# Recognition of a YbaK/EbsC family protein by a nanobody

The surface covered by the nanobody in this study belongs to a YbaK/EbsC family protein from a Chloroflexaceae bacterium. It combines strands with accessible backbone, adjoining loops and short helices, with hydrophobic side chains lying among several arginines. All structures and changes in binding described here were computed, and none was observed experimentally.

Target sequence: MTTVYDVILDTLHERGIQFVIHEHNEVRTVAEAQENLPFPVDHLLKTIVFKIKPDRWVLVALRGADLVDYALLAEVLNVRRNQLHTADRDEVAEWFGVEVGSVSPIPTIEDVLVIIDANATDLDVVYCGVGRSDRTLELRLVDLIHITGAQICAIVRDAHDDAER

Starting nanobody: QVQLQESGGGSVQAGGSLRLSCVASGSTSLITKTDWYRQAPGKQRELVAGIFSDGRIDYGDFVKGRFTISRDNAKNTVYLQMDSLKPEDTAVYYCAAVLPDGIFTWYKYWGHGTQVTVSS

Predicted structure:
């Protein structure tokens, strides 16, 4: 039986991408990751699944500490704000087939747009989901961009603290 | 997991005000965004307003200026103050929260809804 994890690994191997798979126990929070995992959490790339009504999907990858500005994202996508919402758990399971909490920025279904936030481009190496809750994918960001065809967009508005420097 | 409980709905005359409350329990410290959505009969759910954990606010286009979202962290409660209500505001209002499950994925979780009815 071929899993989303297996498909992602096959893609990485077929493309000759250098990567590391970290095996670990499931962690529920960034704080637990800092205590229990060997990789720097400030290089963590989270992936949020968005739906554009009625039936288009977008994977948005960004630094773990950053928050997506949904209005900026809607502008980038050229859609109305009310067309765009974060996917719920059932939608992610049905359409992406990943274990809970393990969405990868590498899509395994057709017709999915990938956006990587511009602030993430400061990172050389990133750590992201790979379809299993007990595995983390480490790879170079430039390789992730190439394999996904990701668009680089500014979809994080500076927090008021950052804007006040 | 998080549980969301809406309250404060009811009937009001046009021009009146209502304050909705969404009380969260469970993994509340993980919530990065809390939203109010509404659904009128025969229509799709639509965003009314949302508040991010860092305090930024995200308003739906049709309600700008009449509705105010706010948060009381001590009570794990997000409020929607609805002023100058119109009959077209009649809908079921849903609270939703966005939070991680694991470290790589954020999900939306829905409340059960509270009815708001605005009579002319």

Residues are numbered sequentially along each chain, not by an antibody convention. In the starting model, the nanobody's CDR3 lay along the target's strands around T47 and T86 and its loop around G101. CDR1 and CDR2 faced the target's L67, Y70 and R81. Each substitution was made in the nanobody, on the best design so far, and compared with that design.

## 1. R56W

R56W ranked worse in the prediction and was dropped. In CDR2, R56 had only grazed the target's L67, D69 and R157. Tryptophan rested against R157, but other contacts disappeared, including that of the binder's T32 with the target's L67 and a hydrogen bond from the binder's T105 to the target's G101. The new packing apparently did not repay these losses.

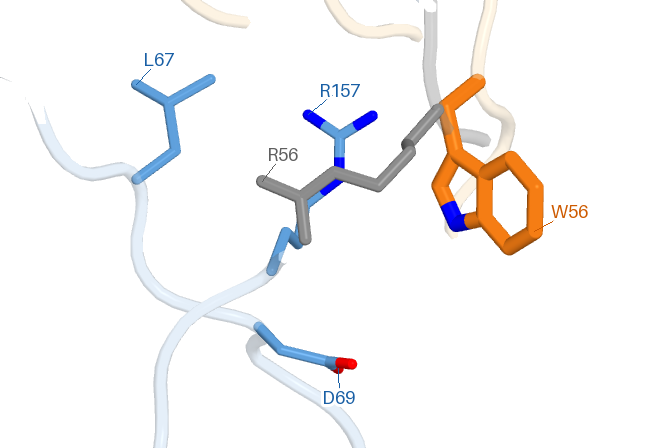
R56W near the target's L67, D69 and R157, with the old side chain in gray, the new one in orange and target residues in blue. Dashes in these pictures mark polar contacts in a single prediction; some don't hold up in repeat predictions, and the text doesn't count them.

## 2. T105V

T105V was predicted to be severely damaging and was discarded. T105 in CDR3 had nestled against the target's G101 and V103 and hydrogen-bonded to the backbone of G101, S102 and V103. With valine, no reliable binding arrangement emerged. Valine has nearly the shape of threonine but carries a methyl in place of the hydroxyl, which suggests that this site needed a polar partner for its backbone groups.

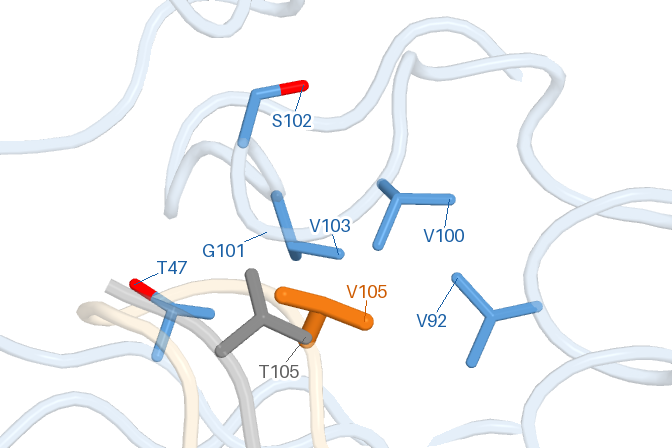
T105V laid onto the earlier design's pose, with the target's T47, V92 and V100 to V103.

## 3. S53F

S53F came out far behind in the prediction and was not kept. The CDR2 serine had made only marginal contact with the target's L67, and the variant could not be placed with confidence. So light a contact explains little, although an aromatic ring may have been too bulky for the loop or the interface.

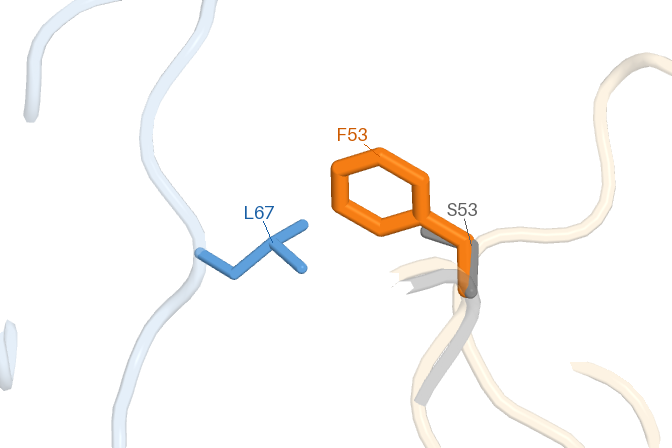
S53F laid onto the earlier design's pose, beside the target's L67.

## 4. D58E

D58E was predicted to be advantageous and became the best design so far. Both aspartate and glutamate at this CDR2 position formed a salt bridge with R81, on a target helix. The contacts therefore do not explain the gain, though the extra methylene may have let the carboxylate meet the arginine with less strain.

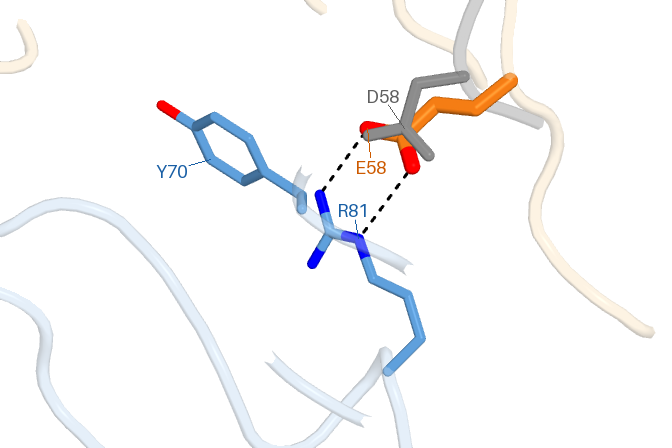
D58E with the target's Y70 and R81.

## 5. D54W

Added to the D58E design, D54W ranked far worse in the prediction and was set aside. D54 in CDR2 had leaned against the target's L67. Tryptophan might seem a better partner for leucine, yet the modelled complex became uncertain. The indole may not have fitted, or the aspartate may have helped to shape the CDR2 turn.

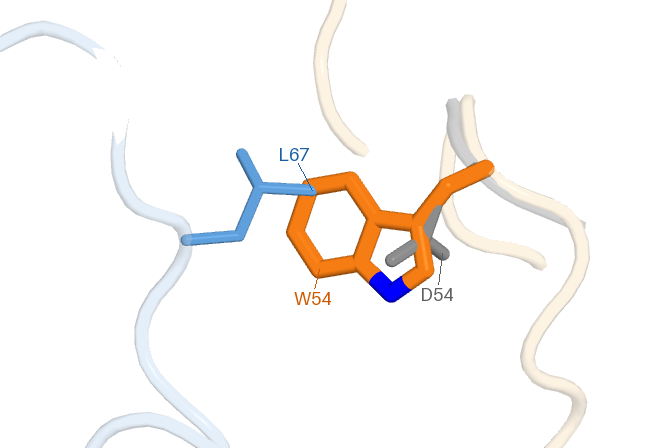
D54W laid onto the earlier design's pose, next to the target's L67.

## 6. T105Y

The prediction for T105Y was strongly deleterious, so threonine stayed. No dependable pose replaced the one in which T105 bonded to the target's backbone from G101 to V103. Tyrosine has a hydroxyl, but at the far end of a large ring. Together with the valine result, this suggested that the polar group had to sit close to the binder's main chain.

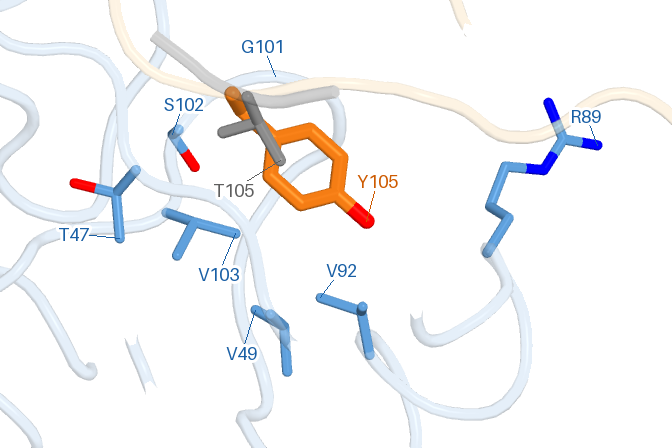
T105Y with the target's T47, V49, R89, V92 and G101 to V103.

## 7. Y109H

Y109H was predicted to be neutral and was not adopted. This CDR3 tyrosine had just brushed the target's R89, and histidine found no lasting partner. Elsewhere, the binder's D101 gained contact with the target's G101, while the binder's T105 lost some hydrogen bonds and its Y107 moved off the target's V92. Position 109 appeared peripheral, and these shifts had little net effect.

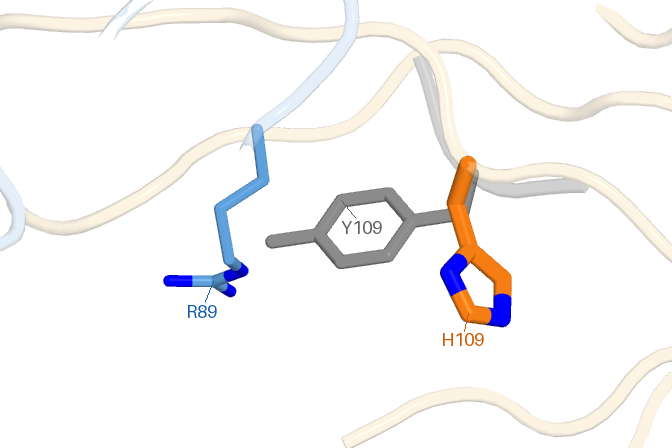
Y109H beside the target's R89.

## 8. T105S

T105S was predicted to be tolerated, with no gain, and was not carried forward. Serine reproduced threonine's hydrogen bonds to the target's G101, S102 and V103 backbone and stayed close against G101 and V103, although the binder's Y107 lost contact with the target's V100. The methyl group thus seemed dispensable. A hydroxyl on a short side chain was what distinguished serine and threonine from valine and tyrosine.

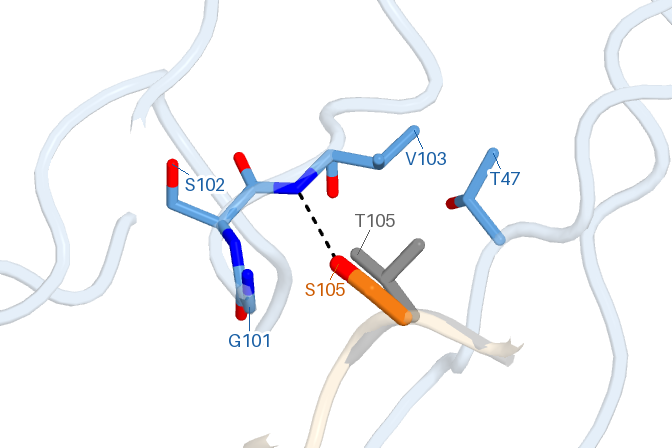
T105S with the target's T47, G101, S102 and V103.

## 9. Y107E

Y107E fell far behind in the prediction and was rejected. Y107 in CDR3 had lain against the target's R89, V92 and V100 and hydrogen-bonded to the backbone of its G101. Glutamate could in principle pair with R89, but no convincing complex was obtained. A carboxylate was probably a poor replacement for a ring that covered hydrophobic valines.

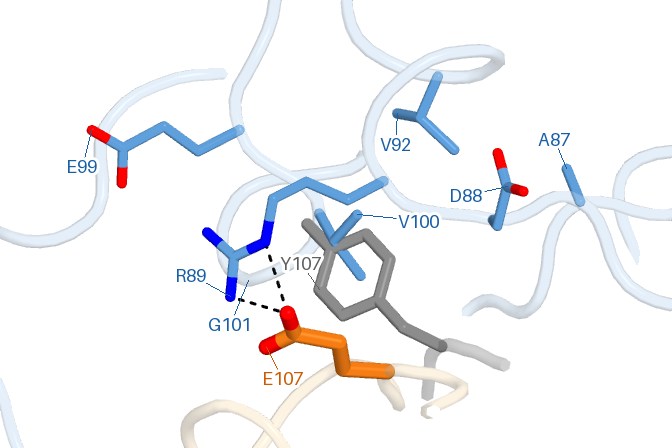
Y107E among the target's A87 to R89, V92 and E99 to G101.

## 10. Y107N

Y107N likewise ranked much worse in the prediction and was not retained. Its placement on the target was again uncertain. Asparagine is uncharged, so charge alone could not account for both results at this position. Both replacements lacked tyrosine's broad face for the target's R89, V92 and V100, and probably its reach to the target's G101.

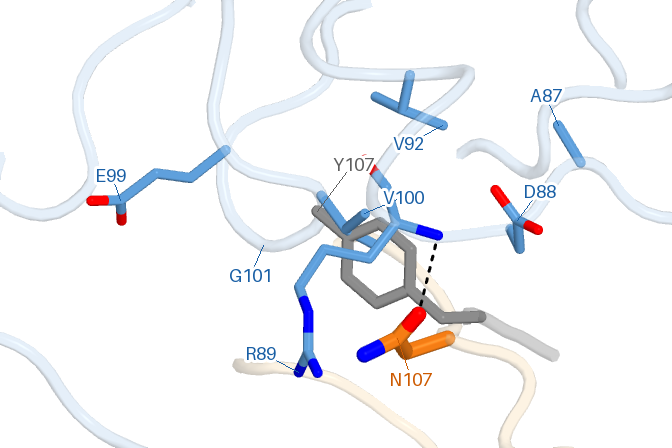
Y107N with the target's A87 to R89, V92 and E99 to G101.

## 11. V98Y

V98Y was predicted to be highly damaging, and valine was kept. Near the start of CDR3, V98 had sat against T86 on a target strand. The tyrosine variant had no well-defined binding mode. A compact side chain probably suited this space, where a ring could crowd the target or displace the rest of CDR3.

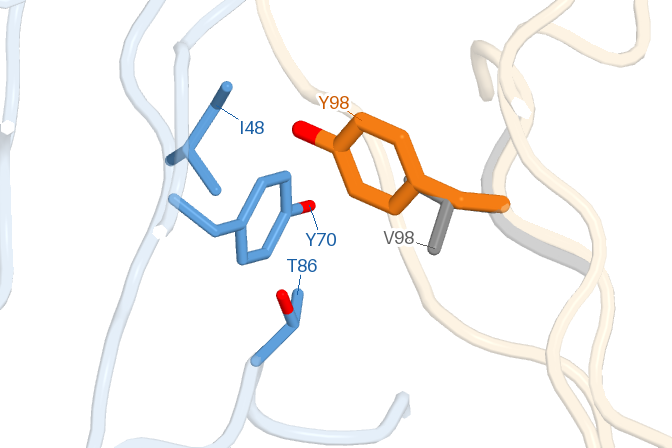
V98Y with the target's I48, Y70 and T86.

## 12. F104V

F104V came out well behind in the prediction, by a large margin, and was discarded. F104 in CDR3 had fitted against the target's L44, Y127, C128, G129 and T136, while its main chain hydrogen-bonded to that of the target's T47. With valine, the complex could not be modelled reliably. The short, branched side chain presumably left much of this site unfilled.

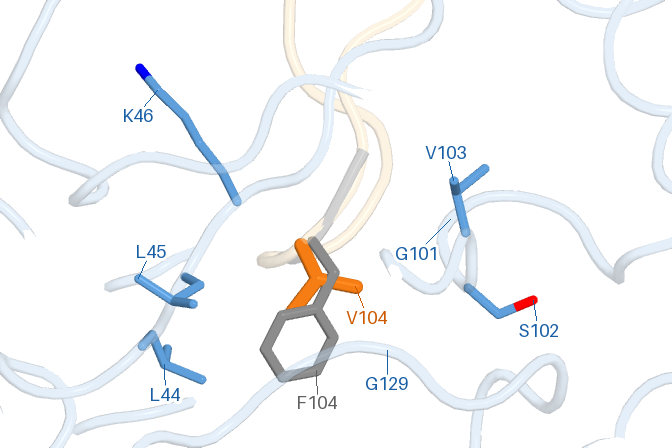
F104V with the target's L44 to K46, G101 to V103 and G129.

## 13. T32V

T32V was predicted to be beneficial and joined D58E in the best design so far. In CDR1, valine touched the target's L67 more lightly than threonine had, and the larger changes lay in CDR3. The binder's I103 gained contact with the target's L44, and its W106 with L67. The binder's T105 exchanged hydrogen bonds to the target's G101 and S102 for one to the T47 backbone, and the binder's D101 left the target's V100. The benefit may therefore have been indirect, arising from a reseating of CDR3.

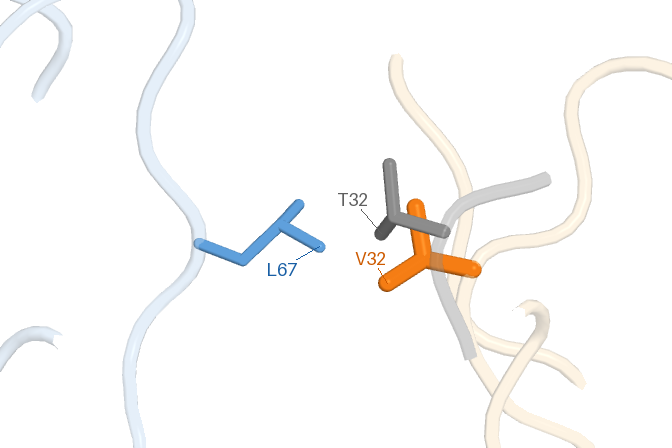
T32V beside the target's L67.

## 14. D101E

On the T32V+D58E design, D101E was predicted to be neutral, and aspartate remained. The CDR3 aspartate had formed salt bridges with the target's R28 and R89. Glutamate kept the bridge to R89, lost that to R28 and settled against the target's V100. These changes appeared to cancel, so lengthening an acid did not repeat the gain predicted at position 58.

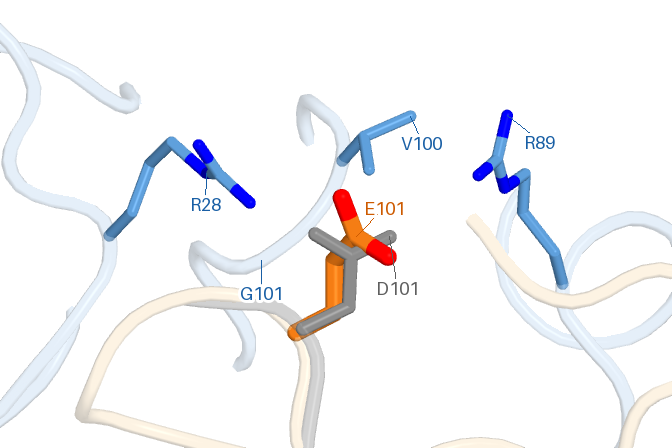
The binder's D101E with the target's R28, R89, V100 and G101.

## 15. F52M

F52M came out ahead in the prediction and was carried forward with T32V+D58E. F52 in CDR2 had rested against the target's Y70, whereas methionine reached both Y70 and L67. The binder's D54 also came against L67, and its W106 against the target's V68. A flexible hydrophobic chain probably followed this uneven surface better than a rigid ring and let its neighbours draw closer.

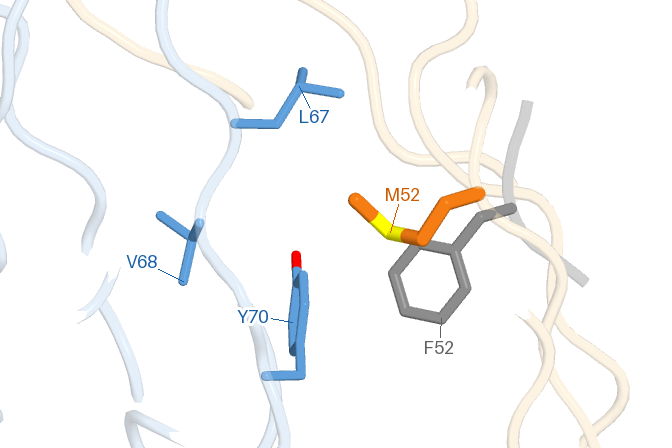
F52M with the target's L67, V68 and Y70.

## 16. F104L

F104L was predicted to be strongly deleterious and was not kept. Leucine preserved the main-chain hydrogen bond to the target's T47 and the contact with C128, but no longer reached L44, Y127, G129 or T136. The binder's W106 also lost the target's V68. As with valine, hydrophobicity alone seemed insufficient without the size and flat shape of the phenyl ring.

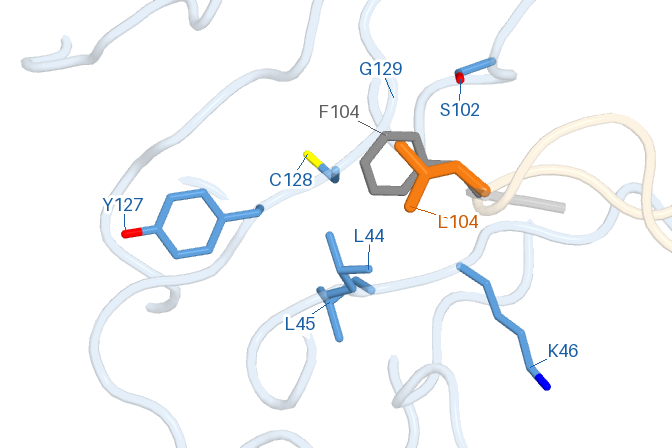
F104L with the target's L44 to K46, S102 and Y127 to G129.

## The resulting design

The best design overall was T32V+F52M+D58E. It ranked far better than the starting nanobody in the prediction, and its interface was modelled with confidence.

Final nanobody: QVQLQESGGGSVQAGGSLRLSCVASGSTSLIVKTDWYRQAPGKQRELVAGIMSDGRIEYGDFVKGRFTISRDNAKNTVYLQMDSLKPEDTAVYYCAAVLPDGIFTWYKYWGHGTQVTVSS

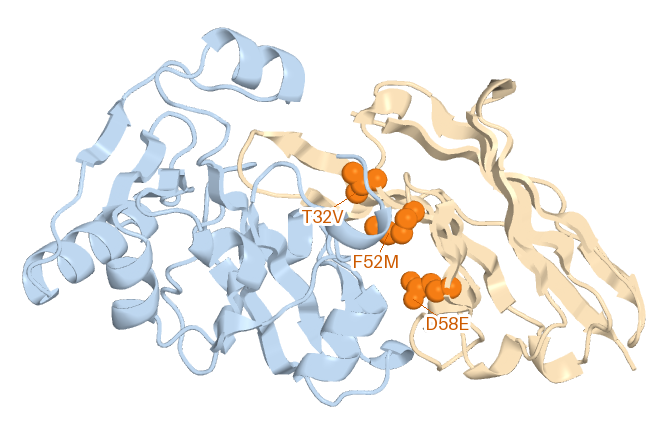
The whole final complex, with the target in pale blue, the binder in pale orange and side chains that differ from the start as orange spheres.

## What the target asks of a binder

The predictions favored an interface carried by CDR3, with an aromatic ring at binder position 104 to fill the site around the target's L44 and Y127, a short hydroxyl side chain at 105 to meet target backbone, and tyrosine at 107 to cover the target's R89, V92 and V100. Position 98 was best left compact, and either acid served at 101, opposite the target's arginines. The binder's W106 and K108 also made extensive contact, the latter pairing its main chain with the target's A87, but neither was varied.

The predicted gains came from modest changes outside CDR3: valine at 32 and methionine at 52, by the target's patch around L67 and Y70, and glutamate at 58, opposite its R81. Arginine was preferred to tryptophan at 56, and in the final model it formed a salt bridge with the target's D69. The predictions argued against large aromatics at binder positions 53, 54, 56, 98 and 105, against removing the hydroxyl at 105, and against replacing the rings at 104 and 107 with smaller side chains.